# Computed substitutions in a 90-residue minibinder against a Neisseria NadR/Ttd14 AAA domain-containing protein

The target was the NadR/Ttd14 AAA domain-containing protein from Neisseria.

Target sequence: MAIWNYRYYFIPSAAIRNKFNANKDIILDEYRSNGFQNFNENKSFENYFIDNNVILLSIINEAKKQLKLKESWDKDAIMFCDNFGNSLTVWPDDIECELDLRFDYTKFIQKTIDWAIKYNCLLVIEKTGNVVSPNINNLMYEIKAYLESKP

Starting binder sequence: GRAEIIVFIKNKEQAKKIQEIFVKVSKEVAKELGIKIEIEDDPEEPDLVIVKISKDNLEKFLKLVKEKFKEKIEKEKDLKVDLSDVFSVS

Computed backbone of the complex, before any changes:
Amino acid sequence: MAIWNYRYYFIPSAAIRNKFNANKDIILDEYRSNGFQNFNENKSFENYFIDNNVILLSIINEAKKQLKLKESWDKDAIMFCDNFGNSLTVWPDDIECELDLRFDYTKFIQKTIDWAIKYNCLLVIEKTGNVVSPNINNLMYEIKAYLESKP
Amino acid sequence: GRAEIIVFIKNKEQAKKIQEIFVKVSKEVAKELGIKIEIEDDPEEPDLVIVKISKDNLEKFLKLVKEKFKEKIEKEKDLKVDLSDVFSVS
Repeated sequence: MAIWNYRYYFIPSAAIRNKFNANKDIILDEYRSNGFQNFNENKSFENYFIDNNVILLSIINEAKKQLKLKESWDKDAIMFCDNFGNSLTVWPDDIECELDLRFDYTKFIQKTIDWAIKYNCLLVIEKTGNVVSPNINNLMYEIKAYLESKP
Repeated sequence: GRAEIIVFIKNKEQAKKIQEIFVKVSKEVAKELGIKIEIEDDPEEPDLVIVKISKDNLEKFLKLVKEKFKEKIEKEKDLKVDLSDVFSVS
């Protein structure tokens, strides 16, 4: 169910720097779901990786070392998972992480935060659209706020 | 690209049974078309099912799923389903 699935995305810092003030409270509405999305068949995201393709390859290489390859339902994606239902998926224009909040996600988020730091990426939170620095406290704060907001 | 098909089941009393039928139909259609999908369902929230699918497969999959789901639901005389309200695709 969507209430236990928690998505965040990598976004290259360089792609944000010129478009948004690097101060506080950057919100990317195209990533925001507000719970149950009304999806149009032609919905698209802006490609923040168009000048940063090396980041996609670097994340794939990291995931090959530390995660399991997952059978892909999309020919354009390379999908990875751990043993706890957490997944990382790389498209030509997107890096998506999805947690299963019912099980152990702590080691998974630490790995992805380390990679975001290493390759100069920020994180975009699906539930809020917030762009946050790749920091365990920032991500855990967002997750805890979501869990506390549930009925 | 990717797409998500959101199925919202308004009949809460029968949502679990309707969800089971939809999930079974979705798997049968995916096998028939030779495509891969990922289904997110939760027994604790049976009124919501999400199907993850490639955009390339979306139209063909959705058309066939709607047809077969309608057929199976209409055979279940004890189900109160308004088929016009079951599917939401964005």

The structures and binding effects reported here, however plausible, were all computed and never measured.

## 1. Glu45Tyr/Ile50Ser

The first mutant carried two swaps in the binder. Glu45, in a loop, made only slight contact with target Met1 and Ile3. Ile50, on strand 3, packed against target Ala2. With Glu45Tyr/Ile50Ser, the affinity of the binder for the target was predicted to rise, and both swaps were carried forward. Tyr45 packed against target Trp4, Ser50 shifted to Met1, and the neighboring Leu48 gained packing on Ile3. A plausible reason is that an aromatic ring suits this nonpolar stretch of the target better than a charged carboxylate. The two swaps were not separated, so the share of each is unknown.

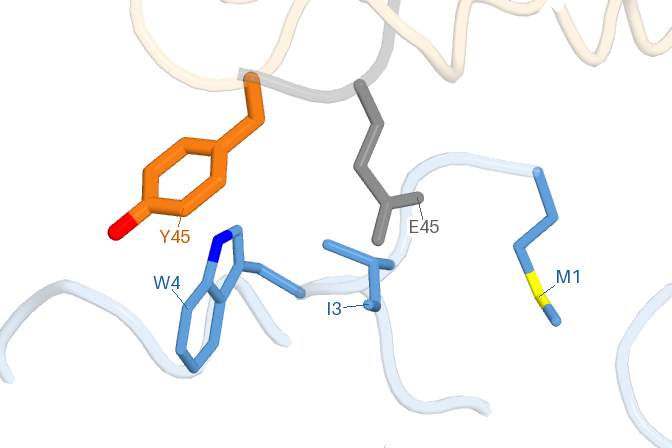
Glu45Tyr, with the old side chain in gray, the new one in orange and target residues Met1, Ile3 and Trp4 in blue. Here and below, any dashes link polar atoms that lie close in one sampled model; the description keeps to bonds found in a majority of the models.

## 2. Ser90Arg

Ser90 closed the binder's strand 4 and its chain, and it only grazed target Asn38. The mutant replaced this small, neutral side chain with a long, positively charged one. Standing of Ser90Arg against the running best: predicted to outperform it, by a large margin. Arg90 became part of the new running best. It packed against target Phe45 and Asp94 and formed a salt bridge with Asp94. Tyr45 also gained packing on Ile3, while Leu48 lost its own. As the only swap made, Ser90Arg accounts for the predicted gain, probably because it placed a positive charge beside an acidic residue.

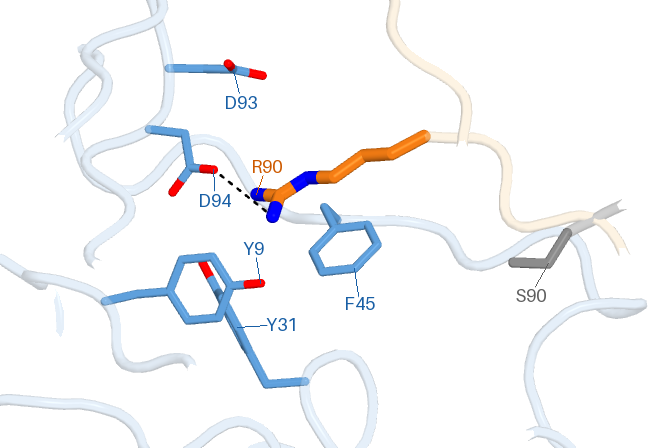
Ser90Arg, with the old binder laid onto the new pose and target residues Tyr9, Tyr31, Phe45, Asp93 and Asp94 shown.

## 3. Arg2Leu/Phe8Tyr

Both swaps fell on strand 1 of the binder. Arg2 packed against target Trp73 and Trp91 and held a salt bridge with Asp94. Phe8 packed against target Phe36. Arg2Leu/Phe8Tyr was predicted to be a heavy loss for binding, and the running best was kept. The model did not settle on a dependable placement for either new side chain, so their contacts cannot be read. Leucine cannot replace the charge of Arg2, which may explain part of the loss, but the effect of Phe8Tyr was not isolated.

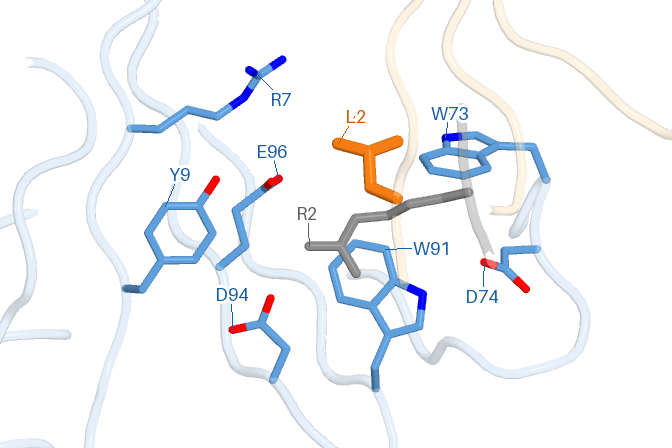
Arg2Leu, shown with target residues Arg7, Tyr9, Trp73, Asp74, Trp91, Asp94 and Glu96.

## 4. Leu48Ala

Leu48, on strand 3 of the binder, packed against target Ala2. The mutant trimmed it to alanine and changed nothing else. In terms of binding the target, Leu48Ala presumably made the binder far inferior to the running best, which therefore stood. Ala48 kept no lasting contact with the target, and the salt bridge between binder Asp56 and target Lys75 also disappeared. The simplest inference is that alanine was too small to fill the space against Ala2, leaving nonpolar surface uncovered.

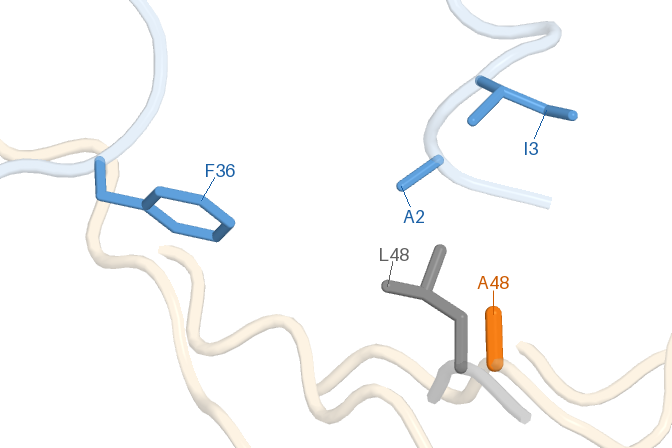
Leu48Ala, shown with target residues Ala2, Ile3 and Phe36.

## 5. Glu40Val/Ser50Ile

Glu40, on strand 2 of the binder, hydrogen-bonded to target Asn5, although it also lay close to Glu98, which has the same charge. Ser50, on strand 3, had only passing contact with Met1 and Ala2. This mutant made position 40 nonpolar and returned position 50 to its starting isoleucine. With Glu40Val/Ser50Ile, the affinity of the binder for the target was predicted to fall, and neither swap was kept. Val40 packed against Trp4, while Ile50 made little of Ala2. Valine removed the like-charge clash, but its side chain cannot hydrogen-bond to Asn5, and that may have cost more. The contribution of Ser50Ile remains open.

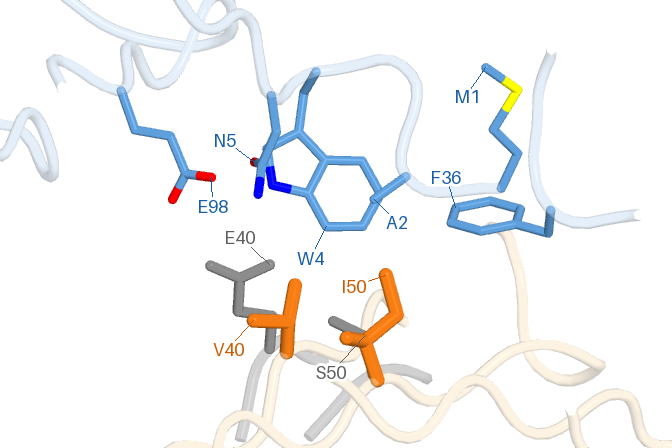
Glu40Val and Ser50Ile, shown with target residues Met1, Ala2, Trp4, Asn5, Phe36 and Glu98.

## 6. Val86Thr/Arg90Leu

Both swaps lay on strand 4 of the binder. Val86 packed against target Phe39, and Arg90 packed on Phe45 and Asp94 while pairing with Asp94 in a salt bridge. Standing of Val86Thr/Arg90Leu against the running best: predicted to underperform it. The running best was unchanged. Thr86 held no steady contact with the target. Leu90 packed against Phe36 instead, and its backbone hydrogen-bonded to Asn40. The new nonpolar contact probably did not make up for the lost charge pairing with Asp94, though the loss at Phe39 may also have counted.

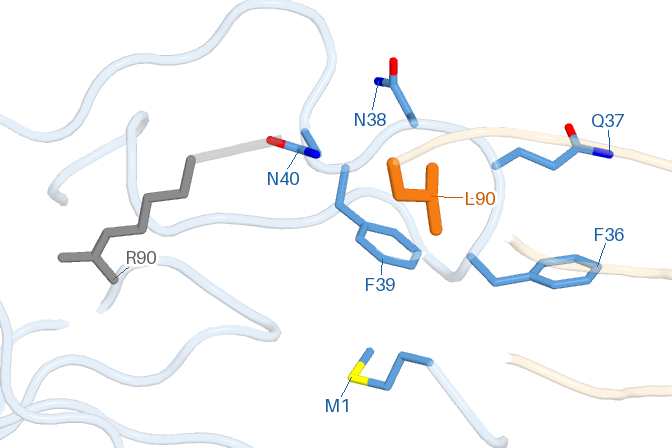
Arg90Leu, with the old binder laid onto the new pose and target residues Met1, Phe36, Gln37, Asn38, Phe39 and Asn40 shown.

## 7. Glu38Asp/Arg90Asp

Glu38, on strand 2 of the binder, formed a salt bridge with target Lys70, hydrogen-bonded to Trp73 and packed against its ring. Arg90 was still paired with Asp94. The mutant shortened the first side chain and reversed the charge of the second. Glu38Asp/Arg90Asp was predicted to be a large loss for binding, so the running best stayed in place. Asp38 retained the Lys70 salt bridge and the Trp73 packing but not the hydrogen bond. Asp90 only skimmed Phe36, Gln37, Phe39 and Asn40. A negative side chain cannot form the salt bridge that Arg90 made with Asp94, which is a likely contributor, but the two swaps were not tested apart.

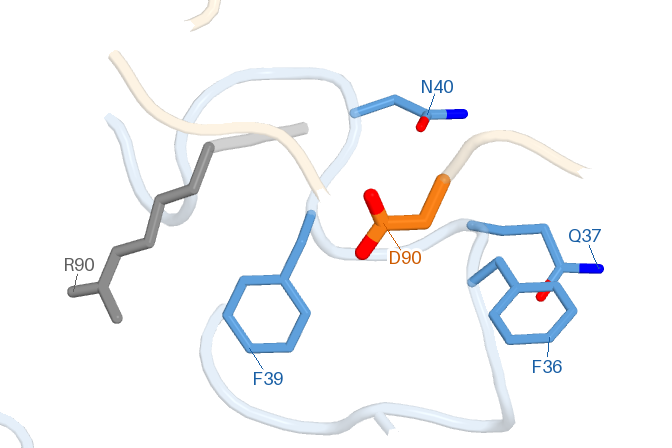
Arg90Asp, with the old binder laid onto the new pose and target residues Phe36, Gln37, Phe39 and Asn40 shown.

## 8. Glu4Phe/Tyr45Phe

Glu4, on strand 1 of the binder, formed a salt bridge with target Arg7, packed against Met1 and hydrogen-bonded to the Met1 backbone. Tyr45 packed against Ile3 and Trp4. The mutant put phenylalanine at both positions. In terms of binding the target, Glu4Phe/Tyr45Phe presumably made the binder far inferior to the running best, and both swaps were dropped. Phe4 still packed on Arg7 but had no charge to pair with it. Phe45 kept Ile3 and lost Trp4, and binder Ile6 lost its packing on Phe36. Loss of the negative charge facing Arg7 is a reasonable partial explanation.

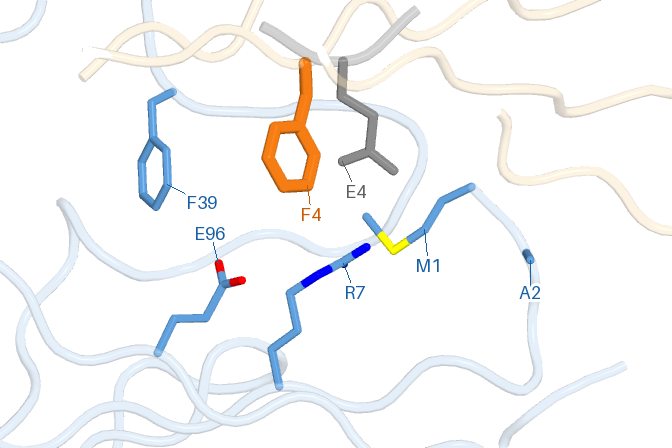
Glu4Phe, shown with target residues Met1, Ala2, Arg7, Phe39 and Glu96.

## 9. Glu4His/Glu40Lys

This mutant returned to Glu4, with its Arg7 salt bridge and Met1 contacts, and to Glu40, with its hydrogen bond to Asn5 and its uneasy closeness to Glu98. With Glu4His/Glu40Lys, the affinity of the binder for the target was predicted to fall sharply, and the running best was retained. Neither new side chain had a placement that could be trusted. On paper, Lys40 offered an opposite charge to Glu98, yet no benefit appeared. The swap at position 4 again removed the acidic partner of Arg7, which may have weighed more heavily.

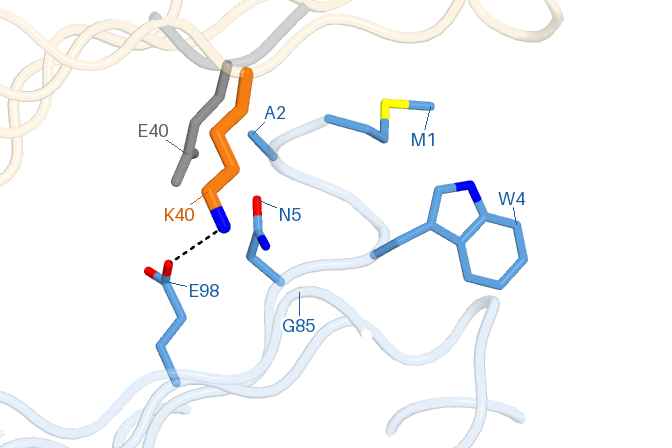
Glu40Lys, shown with target residues Met1, Ala2, Trp4, Asn5, Gly85 and Glu98.

## 10. Val86Gln/Phe87Tyr

Val86 packed against target Phe39. Its neighbor on strand 4, Phe87, was linked to Asn40 by a hydrogen bond between the two backbones. The mutant lengthened the first side chain into a polar one and added a hydroxyl to the second. Standing of Val86Gln/Phe87Tyr against the running best: predicted to outperform it. Both swaps were carried forward. Gln86 lightly touched Gly35, Phe36 and Gln37, while Tyr87 took over the packing on Phe39. The aromatic contact with Phe39 was thus preserved through a different residue, which may have helped, but the gain belongs to the pair.

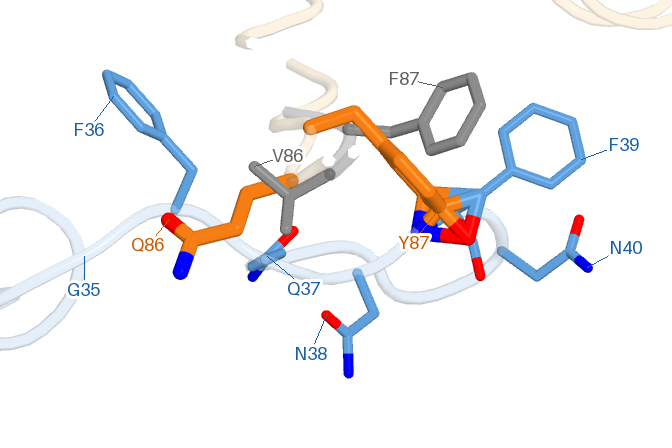
Val86Gln and Phe87Tyr, shown with target residues Gly35, Phe36, Gln37, Asn38, Phe39 and Asn40.

## 11. Glu40Asp/Tyr87Leu

In the new running best, Glu40 still hydrogen-bonded to target Asn5 near Glu98, and Tyr87 packed against Phe39. The mutant kept the charge at position 40 on a shorter side chain and removed the ring at position 87. Glu40Asp/Tyr87Leu was predicted to be a loss for binding, and it was not carried forward. Asp40 packed on Met1, lost the Asn5 hydrogen bond and stayed close to Glu98, which Glu38 now also approached. Leu87 had only faint contact with Phe39. The shorter acid probably kept the charge conflict without the compensating hydrogen bond.

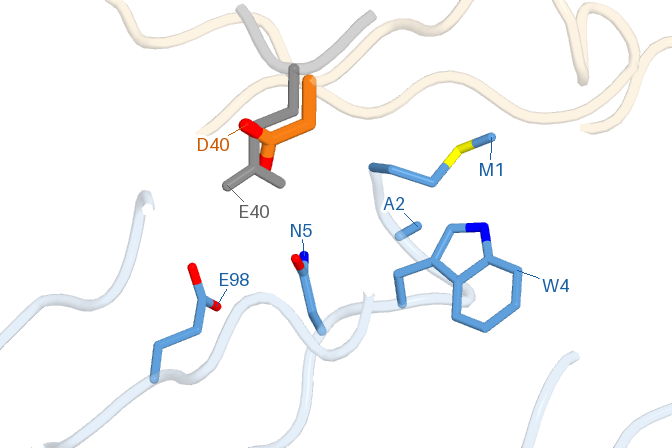
Glu40Asp, shown with target residues Met1, Ala2, Trp4, Asn5 and Glu98.

## 12. Arg2Leu/Glu40Asn

Arg2 packed against target Trp73 and Trp91 and now formed salt bridges with both Asp94 and Glu96. Glu40 kept its hydrogen bond to Asn5. The mutant neutralized both positions. In terms of binding the target, Arg2Leu/Glu40Asn presumably made the binder inferior to the running best, which was left unaltered. Leu2 still packed on both tryptophans, and Asn40 hydrogen-bonded to Trp4 and Asn5 while packing on Trp4. Since those contacts survived, the lost pairing of Arg2 with two acidic residues is the more likely cause.

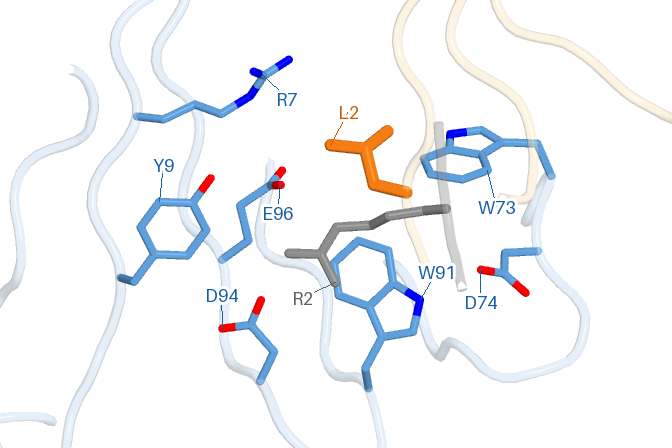
Arg2Leu, shown with target residues Arg7, Tyr9, Trp73, Asp74, Trp91, Asp94 and Glu96.

## 13. Lys27Glu/Tyr87Leu

Lys27, on helix 1 of the binder, had no steady contact with the target, whereas Tyr87 packed against Phe39. With Lys27Glu/Tyr87Leu, the affinity of the binder for the target was predicted to fall, and the running best was kept. Glu27 made no steady contact either. Leu87 lightly touched Phe39 and Asn40, and binder Asp42 lost its packing on Trp4. These contacts do not clearly explain the result or show which swap was responsible.

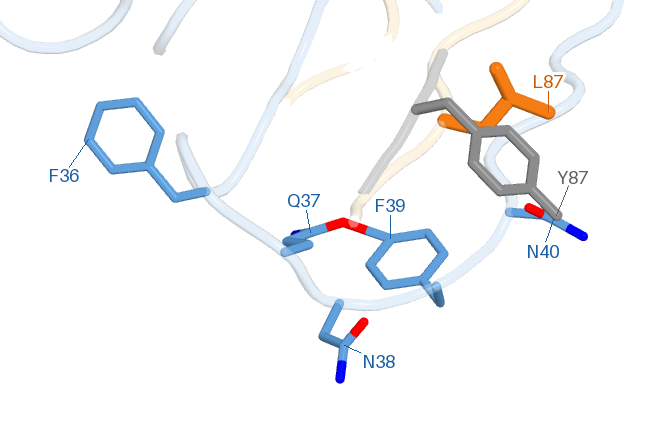
Tyr87Leu, shown with target residues Phe36, Gln37, Asn38, Phe39 and Asn40.

## 14. Phe8Lys/Tyr87Leu

Phe8, on strand 1, no longer had a steady target contact in the running best, and Tyr87 still packed on Phe39. Standing of Phe8Lys/Tyr87Leu against the running best: predicted to underperform it, by a large margin. Neither swap was adopted. Lys8 and Leu87 both lacked steady target contacts. Glu4 lost its contacts with Met1, although Glu40 gained a salt bridge with Arg7. Replacing a nonpolar ring with a charged chain at position 8 may have disturbed the surrounding strand, but the contacts alone do not prove it.

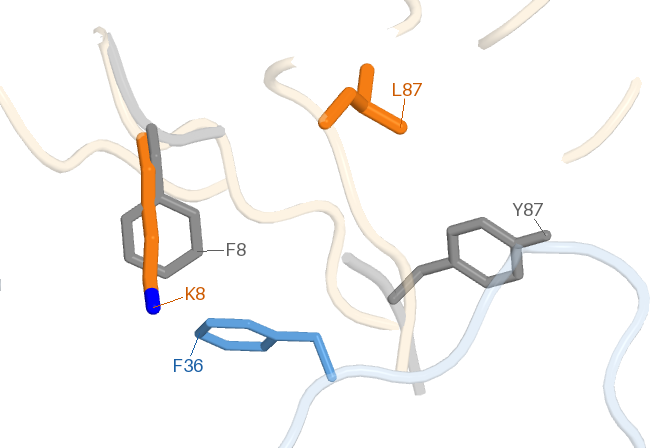
Phe8Lys and Tyr87Leu, with the old binder laid onto the new pose and target residue Phe36 shown.

## 15. Glu44Lys/Tyr87Leu

Glu44, in a binder loop, had no steady contact with the target. Tyr87 again started from its packing on Phe39. Glu44Lys/Tyr87Leu was predicted to be roughly neutral for binding, and the running best was not replaced. Lys44 also stayed clear of the target. Leu87 kept its packing on Phe39 and gained a backbone-to-backbone hydrogen bond with Gln37. Leucine is nonpolar too, which may be why it could stand in for tyrosine here.

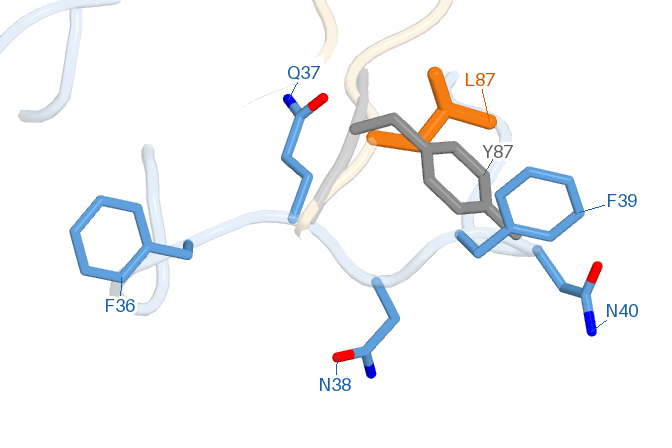
Tyr87Leu in the Glu44Lys mutant, shown with target residues Phe36, Gln37, Asn38, Phe39 and Asn40.

## 16. Asp41Phe/Tyr87Leu

Asp41, in a binder loop, only brushed target Trp4, and Tyr87 packed on Phe39. In terms of binding the target, Asp41Phe/Tyr87Leu presumably left the binder about on par with the running best, which remained unchanged. Phe41 touched Trp4 no more firmly than Asp41 had, and Leu87 made weaker contact with Phe39. With little gained at Trp4, the added ring had no obvious way to improve binding.

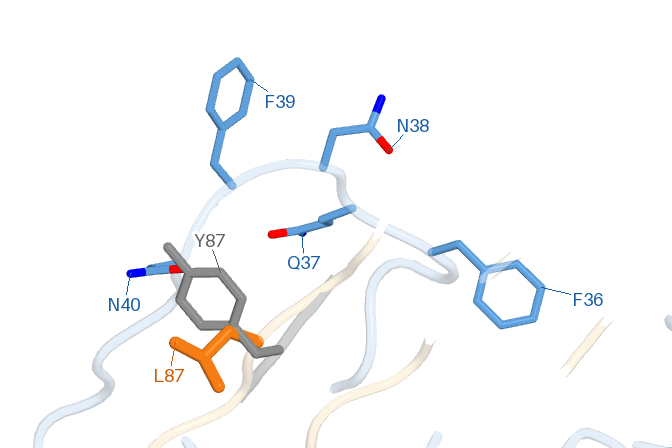
Tyr87Leu in the Asp41Phe mutant, shown with target residues Phe36, Gln37, Asn38, Phe39 and Asn40.

## Final design

The overall best was the Val86Gln/Phe87Tyr mutant, which also carried Glu45Tyr, Ile50Ser and Ser90Arg. It was predicted to bind far better than the starting design.

Final binder sequence: GRAEIIVFIKNKEQAKKIQEIFVKVSKEVAKELGIKIEIEDDPEYPDLVSVKISKDNLEKFLKLVKEKFKEKIEKEKDLKVDLSDQYSVR

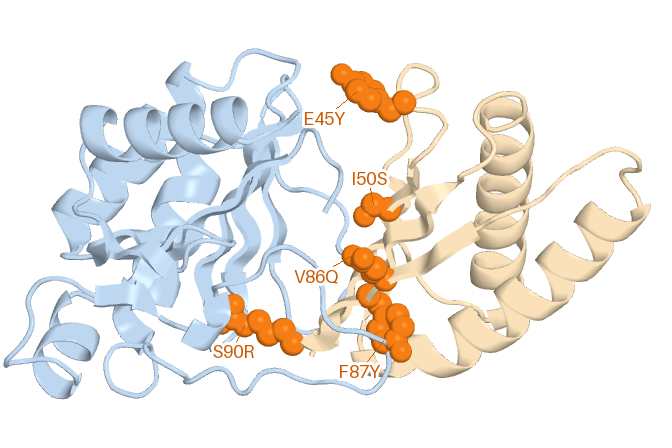
The whole final complex, with the target in pale blue, the binder in pale orange and the side chains that differ from the start as orange spheres.

## What this target wants from a binder

The predictions favor a binder that matches charge around a nonpolar center. Positions 2 and 90 call for arginine, facing target Asp94, with Glu96 also within reach of Arg2. At position 90, serine, leucine and aspartate all fared worse, though the last two were tested alongside other swaps. Position 4 favors glutamate, opposite Arg7; phenylalanine and histidine each appeared in much weaker mutants.

Position 48 needs a bulky nonpolar side chain against Ala2, and Leu48Ala, tested alone, gives the clearest warning against trimming it. Tyrosine at position 45 suits Ile3 and Trp4. Glutamate remains the best choice found at position 40, despite the nearby Glu98, although every alternative there was tested with a second swap. Position 87 appears more forgiving: leucine was tolerated in two mutants, while three others containing it fell behind.

Lys36, Glu38 and Lys52 also form salt bridges in the final model, with Glu71, Lys70 and Glu98 respectively. Only Glu38 was varied, and only together with Arg90, so keeping all three is a cautious choice rather than a tested rule. The main things to avoid are acidic side chains facing Asp94, loss of the acid facing Arg7, and gaps over Ala2.